# A minibinder for a Sphingomonas Lrp family regulator

The target was a DNA-binding Lrp family transcriptional regulator from Sphingomonas.

Target sequence: MAQERDKSARALDGFDRAILRLVQADNKMPQRRIGEAVNLSAAAVQRRIAAMEAAGVIARNVAIVDPDAVPLTITSIVEVQLINEHAPTVELARRMFLDTPEVQQCYYVTGGVSFMLVIVTSDMRAYSALTRKLFAEKAFIASYRSLIALDRVKADTSIIIP

Starting binder sequence: SNKEREERKERLLEELLDLEDEYLELFLKVPKEKKEARAKAKRLYLEMLVYFARLMETGDEEAYREAKRKIEEAKRVVREAL

Modelled complex:
Amino acid sequence: MAQERDKSARALDGFDRAILRLVQADNKMPQRRIGEAVNLSAAAVQRRIAAMEAAGVIARNVAIVDPDAVPLTITSIVEVQLINEHAPTVELARRMFLDTPEVQQCYYVTGGVSFMLVIVTSDMRAYSALTRKLFAEKAFIASYRSLIALDRVKADTSIIIP
Amino acid sequence: SNKEREERKERLLEELLDLEDEYLELFLKVPKEKKEARAKAKRLYLEMLVYFARLMETGDEEAYREAKRKIEEAKRVVREAL
């Protein structure tokens, strides 16, 4: 009872989780339709969604674009090794990857490499130009290795709502 | 020399890029209803990229030959589907 103002007390209730399952699958579902599915009024759904957006539980509302439709036909997974793991070197790489639109995902990882990237480009010419710019021309990059995705079997940002 | 090897690598990469341009132009003309042909051509194109990346990263000229073989087969698949 006393923990309602605690940061951990921002715990989601059963209605919040049911709403999240629906909006993660279809963010254009009308709030009245959501309310019917979870047994809340449309106004109550609206207030809960607004609260979850304000709290950052719903981080963003965006469209998911099919790369093949626009067409961005090359997905590569790129292992990057920095020349060292000192903080300034890591920050240079983090900044560069954050600022590069073709880098769809970037993970600072363990296991013998520095970063793991997901890069999406329109064709091989674009891919070649990008890797030259990001890797060959950068002194703080020791090496890189590309794994070309032959099939985008599952590339999904949705999560299980417990 | 290292300079001569790098210049040859760049020429081989540019040849593959020119072949890619030809393939993509043909692929855009394949009817969307030709799903099996489009899937087969796309698979061969993606396999060519594996060898392209290896050539770019290592300078392995056998990778050039493999990449060329794959893209030429992809072009044949596309032409037969037109």

All structures and binding effects described here were computed, and experiments might show something different.

## Helix 2 beside the target's Ser128

The first mutant, M56Q in the binder's helix 2, gave a predicted gain over the starting sequence. Methionine had rested against the target's Tyr127 and Ser128, whereas glutamine formed hydrogen bonds to Ser128, Thr131 and Tyr144. An amide can both donate and accept such bonds, which probably suited this cluster of hydroxyl groups. This mutant became the working design.

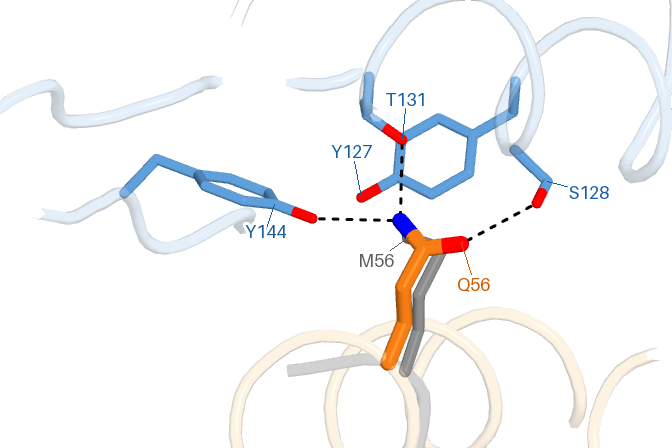
M56Q beside the target's Tyr127, Ser128, Thr131 and Tyr144, with the old side chain in gray, the new one in orange and target residues in blue. Here and below, any dashes link polar atoms that lie close in one sampled model; the text counts only contacts that most of the models share.

Q56L, at the same position, came out behind in the prediction. Leucine lay against the target's Tyr127, Ser128 and Thr131 but could not replace the hydrogen bonds of glutamine. The site appeared to prefer a polar partner to a nonpolar one of similar size, and Gln56 stayed.

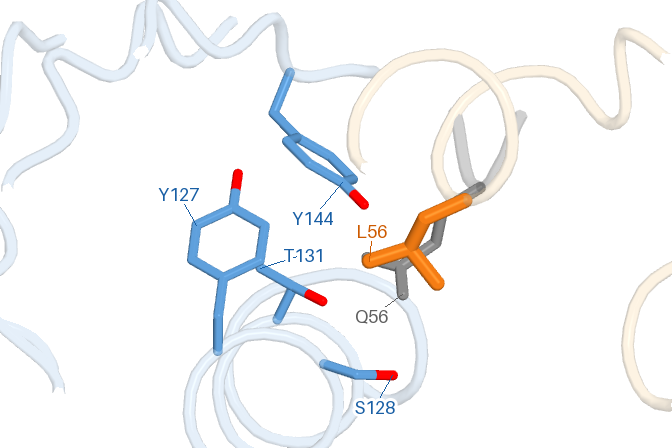
Q56L with the target's Tyr127, Ser128, Thr131 and Tyr144.

## The two helices around the target's Met124 and Arg125

In helix 1, E20H left the prediction essentially unchanged. The binder's Glu20 had hydrogen-bonded to the backbone of the target's Met124 and Arg125, while sitting near the like charge of Asp123. Histidine gave up those bonds and touched Asp123 and Met124. Relief from repulsion, along with new packing elsewhere, may have offset the missing bonds. The working design kept Glu20.

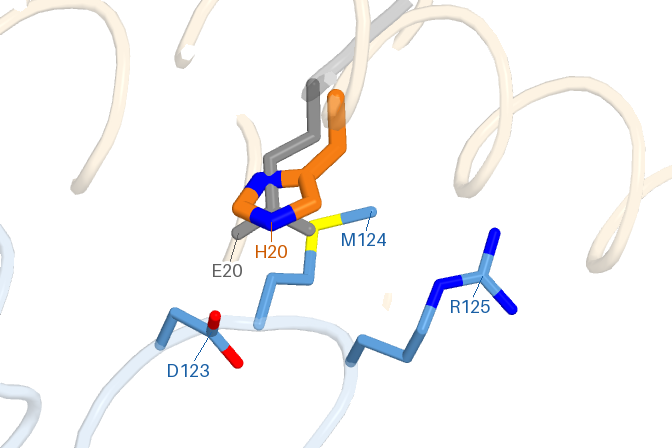
E20H near the target's Asp123, Met124 and Arg125.

L17Q/L46I, with one change in each helix, produced a large predicted loss. Gln17 still met the target's Met124 and Arg125, and Ile46 still met its Leu150, but other contacts disappeared, including the salt bridge from the binder's Glu14 to Arg125. A polar amide may have covered Met124 poorly, or the branched isoleucine may have suited its helix less well. Neither change was tested alone.

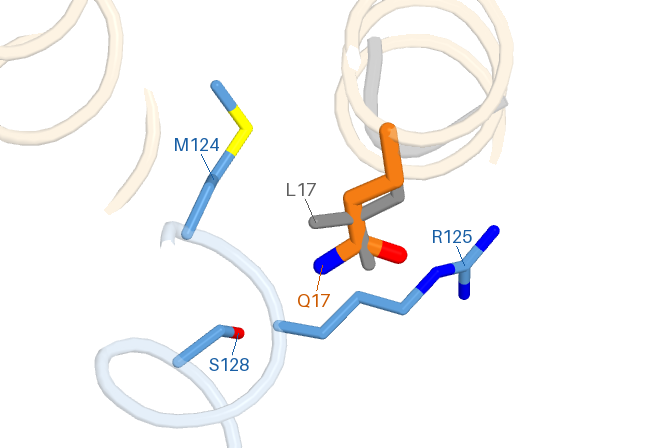
L17Q beside the target's Met124, Arg125 and Ser128.

The helix 2 mutant Q56F/E57R fell far behind in the prediction and could not be placed reliably on the target. In the working design, Gln56 had bonded to the hydroxyl cluster, while Glu57 had lain against the target's Tyr144 and Arg145 and hydrogen-bonded to Ser146. Phenylalanine lacked the amide, and arginine would have brought positive charge toward Arg145, so either could have been responsible.

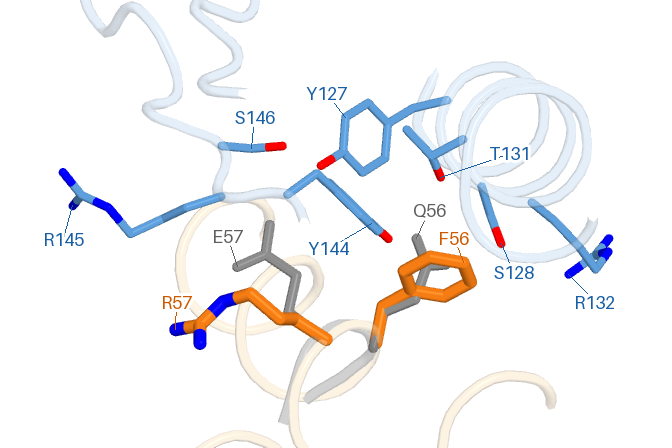
Q56F/E57R laid onto the earlier design's pose, with target residues including Ser128, Thr131, Tyr144, Arg145 and Ser146.

A predicted loss followed from E20V. Valine kept contact with the target's Met124 but made no hydrogen bonds to the backbone. Histidine had shed those same bonds without cost, so a likelier explanation lay with the binder's Tyr45, which here lost both its contact with the target's Ile74 and its hydrogen bond to the Met124 backbone.

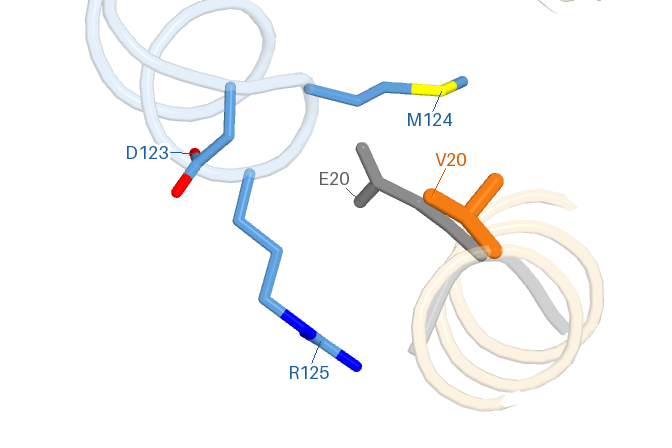
E20V with the target's Asp123, Met124 and Arg125.

F52M, in helix 2, came out behind the working design in the prediction. The phenylalanine ring had spanned the target's Met124 and Ser128, whereas methionine reached only Met124. Nearby, the binder's Tyr45, Met48 and Ala53 also lost contacts, suggesting that the rigid ring helped to seat this part of the helix.

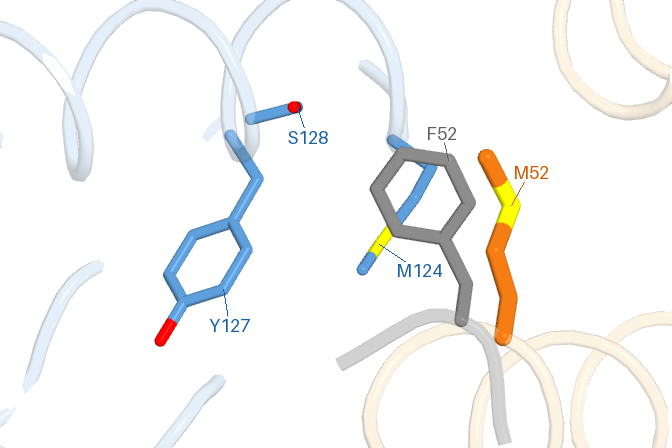
F52M against the target's Met124, Tyr127 and Ser128.

For Y45V/M48Y, on the same helix, the predicted loss was large, and no dependable arrangement of the complex emerged. The binder's Tyr45 had touched the target's Ile74 and bonded to the backbone of Met124, while Met48 had leaned on that same methionine. Valine offered neither the reach nor the hydroxyl of tyrosine, and a ring at position 48 may have crowded the site, but the effects could not be separated.

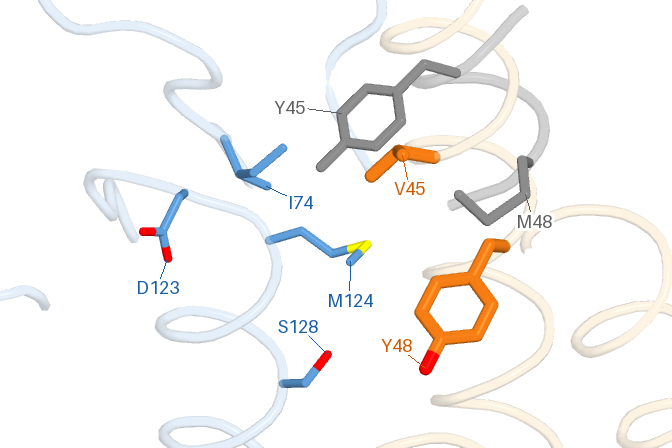
Y45V/M48Y with the target's Ile74, Asp123, Met124 and Ser128.

Reversing a charge in helix 1 with E20K put the binder far behind in the prediction. Lysine still touched the target's Met124 but brought a positive charge close to Arg125. The backbone hydrogen bonds were gone and, as with valine, the binder's Tyr45 lost its hold on the target's Ile74 and Met124. Repulsion from Arg125 plausibly explained why lysine fared worse than valine.

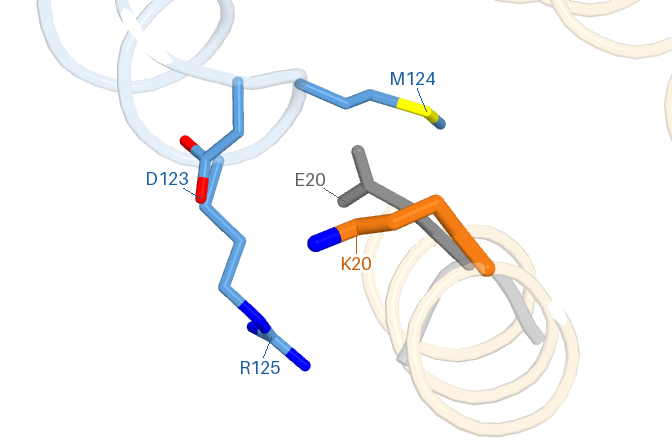
E20K beside the target's Asp123, Met124 and Arg125.

L49K, in helix 2, brought a large predicted loss and left the binder's position uncertain. Leucine had sat among the target's Ile74, Met124, Tyr127 and Ile148. This largely nonpolar patch offered no opposite charge, so burying a lysine there would probably have stripped it of water with little in return.

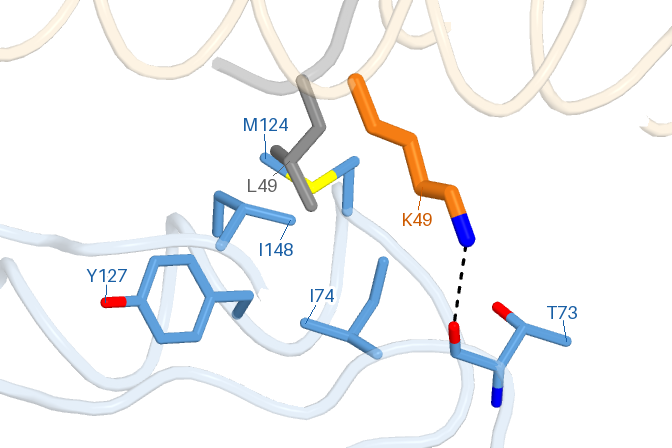
L49K among the target's Thr73, Ile74, Met124, Tyr127 and Ile148.

The helix 1 change D21E made no appreciable difference to the prediction. Aspartate and glutamate each formed a salt bridge with the target's Arg125, whose long, flexible side chain could presumably accommodate either length. The working design retained Asp21.

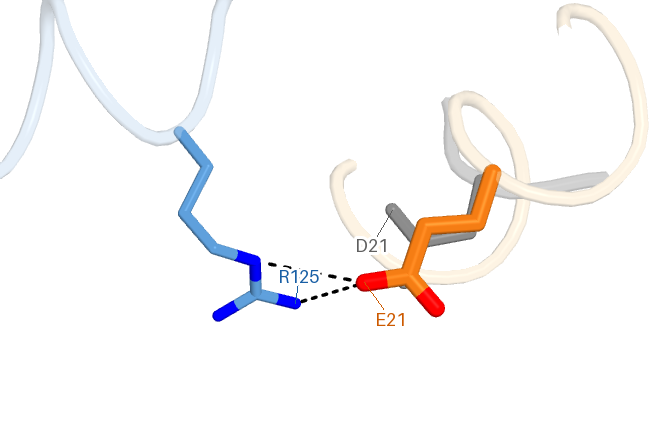
D21E opposite the target's Arg125.

With F52N, the binder came out far behind in the prediction and had no well-defined placement on the target. Small, polar asparagine was unlikely to cover the target's Met124 and Ser128 as the ring had. Together with the milder loss for methionine, this pointed to a preference for a broad nonpolar side chain at position 52.

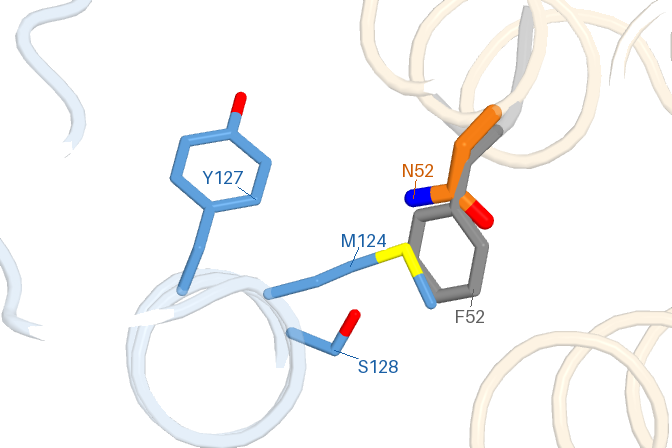
F52N with the target's Met124, Tyr127 and Ser128.

## The target's loops and strands

L24K, in helix 1, gave a predicted gain. Lysine preserved the contact that leucine had made with the target's Leu72 and added a salt bridge to Asp123, while the binder's Phe27 and Leu28 settled against the target's Pro71. Its hydrocarbon stem and charged tip seemed well matched to neighboring nonpolar and acidic loop residues. Lys24 joined Gln56 in the working design.

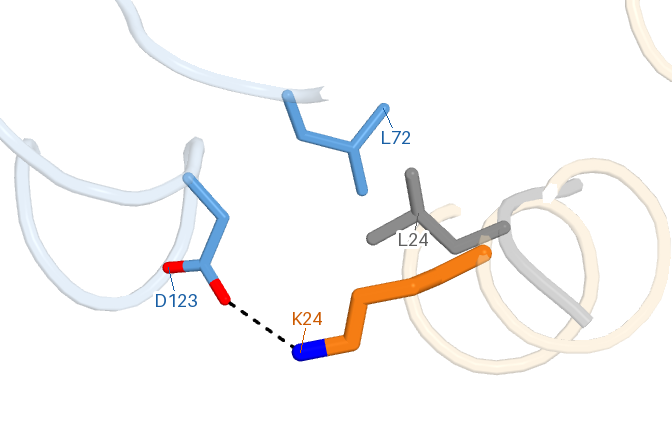
L24K beside the target's Leu72 and Asp123.

Shortening an acid in helix 2 with E57D led to a predicted loss. Glutamate had extended along the target's Tyr144 and Arg145 to bond with both the backbone and the side chain of Ser146. Aspartate hydrogen-bonded to Tyr144 instead. Because the charge was the same, reach was probably what mattered along this strand.

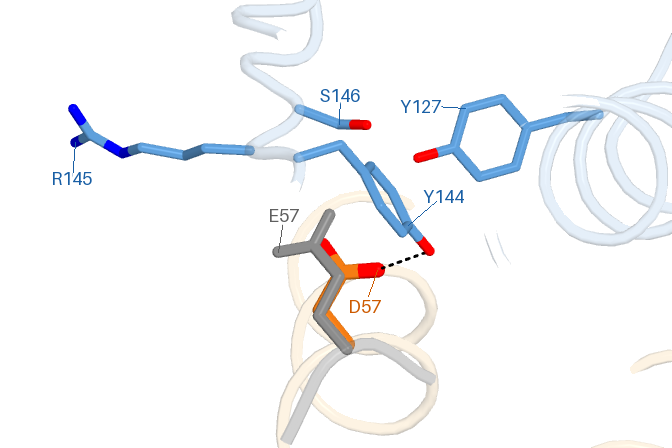
E57D with the target's Tyr127, Tyr144, Arg145 and Ser146.

L49A/V50A trimmed adjacent side chains in helix 2 and came out ahead in the prediction. Ala49 only grazed the target's Ile74, Met124 and Ile148 and no longer reached Tyr127, while Ala50 kept valine's contact with Ile148. The thinner contacts did not explain the gain. Alanine's strong tendency to form helices may have contributed, though neither change could be credited alone. Both entered the working design.

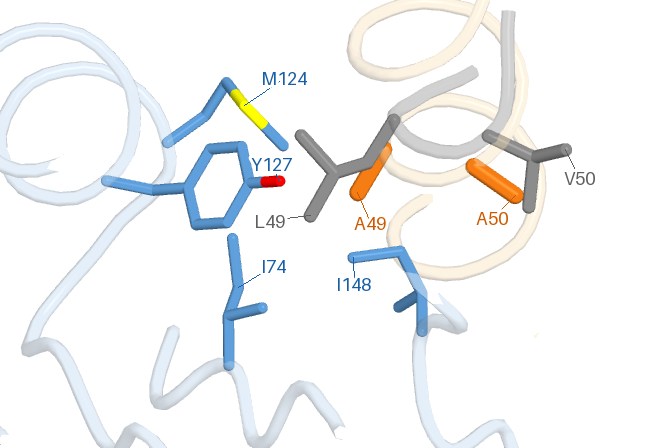
L49A/V50A facing the target's Ile74, Met124, Tyr127 and Ile148.

E20D finished about level with this working design in the prediction and was not adopted. The shorter acid still touched the target's Met124 but lost the backbone hydrogen bonds and the contact with Leu72. New packing by the binder's Met48, Ala49 and Phe52 may have compensated. Like histidine, aspartate spared the contacts of the binder's Tyr45.

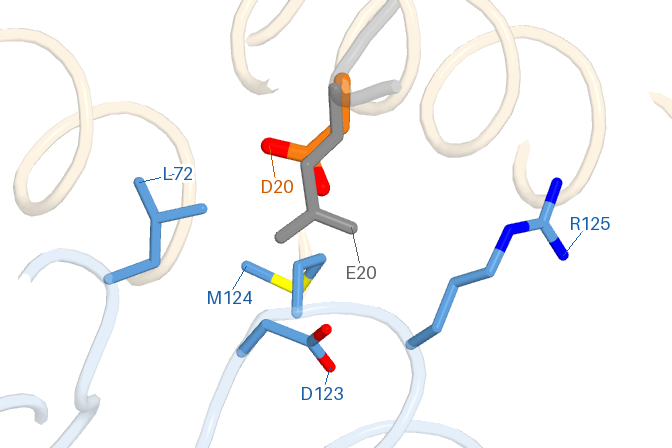
E20D near the target's Leu72, Asp123, Met124 and Arg125.

Neither a clear gain nor a clear loss was predicted for E10Q/E47F. In helix 1, Gln10 gave up the salt bridge to the target's Arg132. In helix 2, Phe47 lay against the target's Leu150, which glutamate had scarcely reached, while the binder's Arg43 lost its contact there. The changes may have canceled out or each mattered little, and neither was kept.

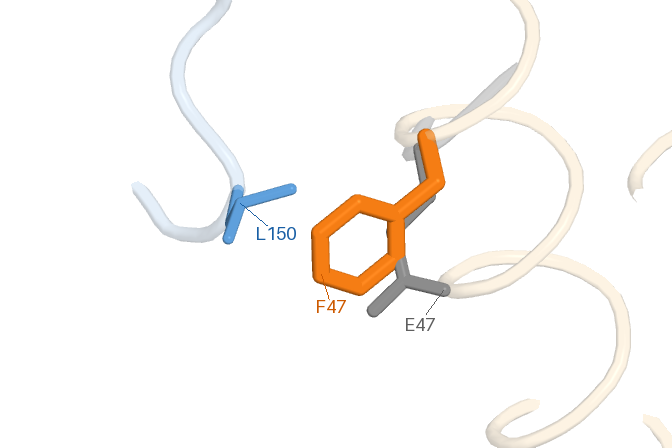
E47F beside the target's Leu150.

A50W left the prediction about where it had been. Alanine had touched the target's Ile148, and tryptophan extended that contact to Leu147. There was apparently room for a large ring beside this strand but little benefit in filling it, so Ala50 remained.

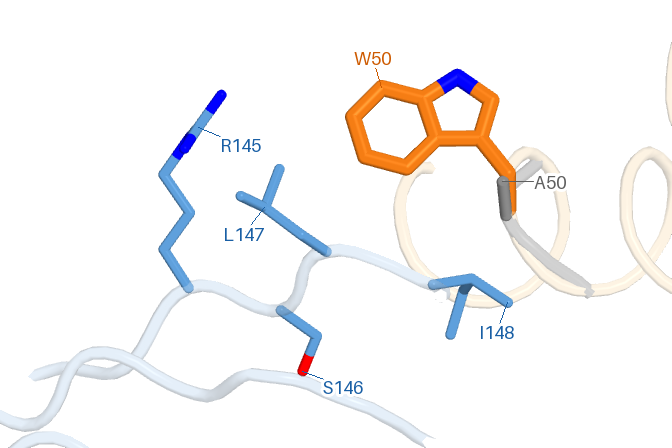
A50W along the target's Arg145, Ser146, Leu147 and Ile148.

## The interface as a whole

The best design overall carried L24K/L49A/V50A/M56Q. It came out far ahead of the starting sequence in the prediction, and its interface was modeled with confidence.

Final binder sequence: SNKEREERKERLLEELLDLEDEYKELFLKVPKEKKEARAKAKRLYLEMAAYFARLQETGDEEAYREAKRKIEEAKRVVREAL

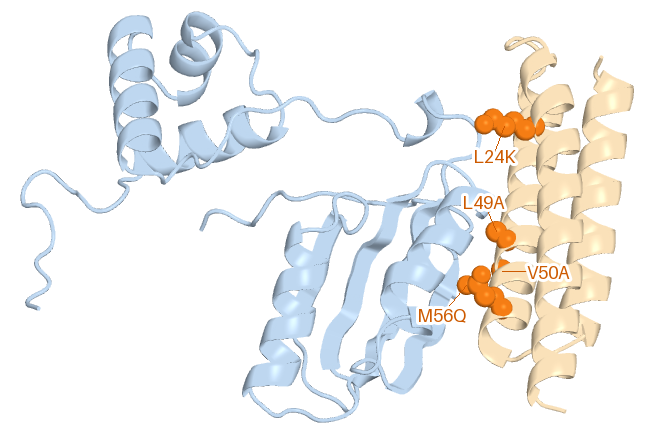
The final complex, with the target in pale blue, the binder in pale orange and the side chains that differ from the start as orange spheres.

The predictions favored a binder that surrounded the target's Met124 with largely nonpolar side chains. Phenylalanine was the best residue tried at binder position 52, and Leu17 and Tyr45 also appeared important, although each was changed only as part of a pair. Alanines at positions 49 and 50 were favored together, with room for more bulk at 50.

Around this center, the favored polar groups were matched to their partners: glutamine at 56 for the target's Ser128, Thr131 and Tyr144, glutamate at 57 to reach its Ser146, and lysine at 24 for its Leu72 and Asp123. Either acid at 21 paired with the target's Arg125, and position 20 accepted glutamate, aspartate or histidine.

The predictions argued against lysine at binder positions 20 and 49, valine at 20, a smaller or polar replacement for Phe52, a nonpolar side chain at 56 and a shortened acid at 57. Placement mattered more than overall charge, since lysine gave a predicted gain at position 24 and a large predicted loss just one helical turn away, beside the target's Arg125.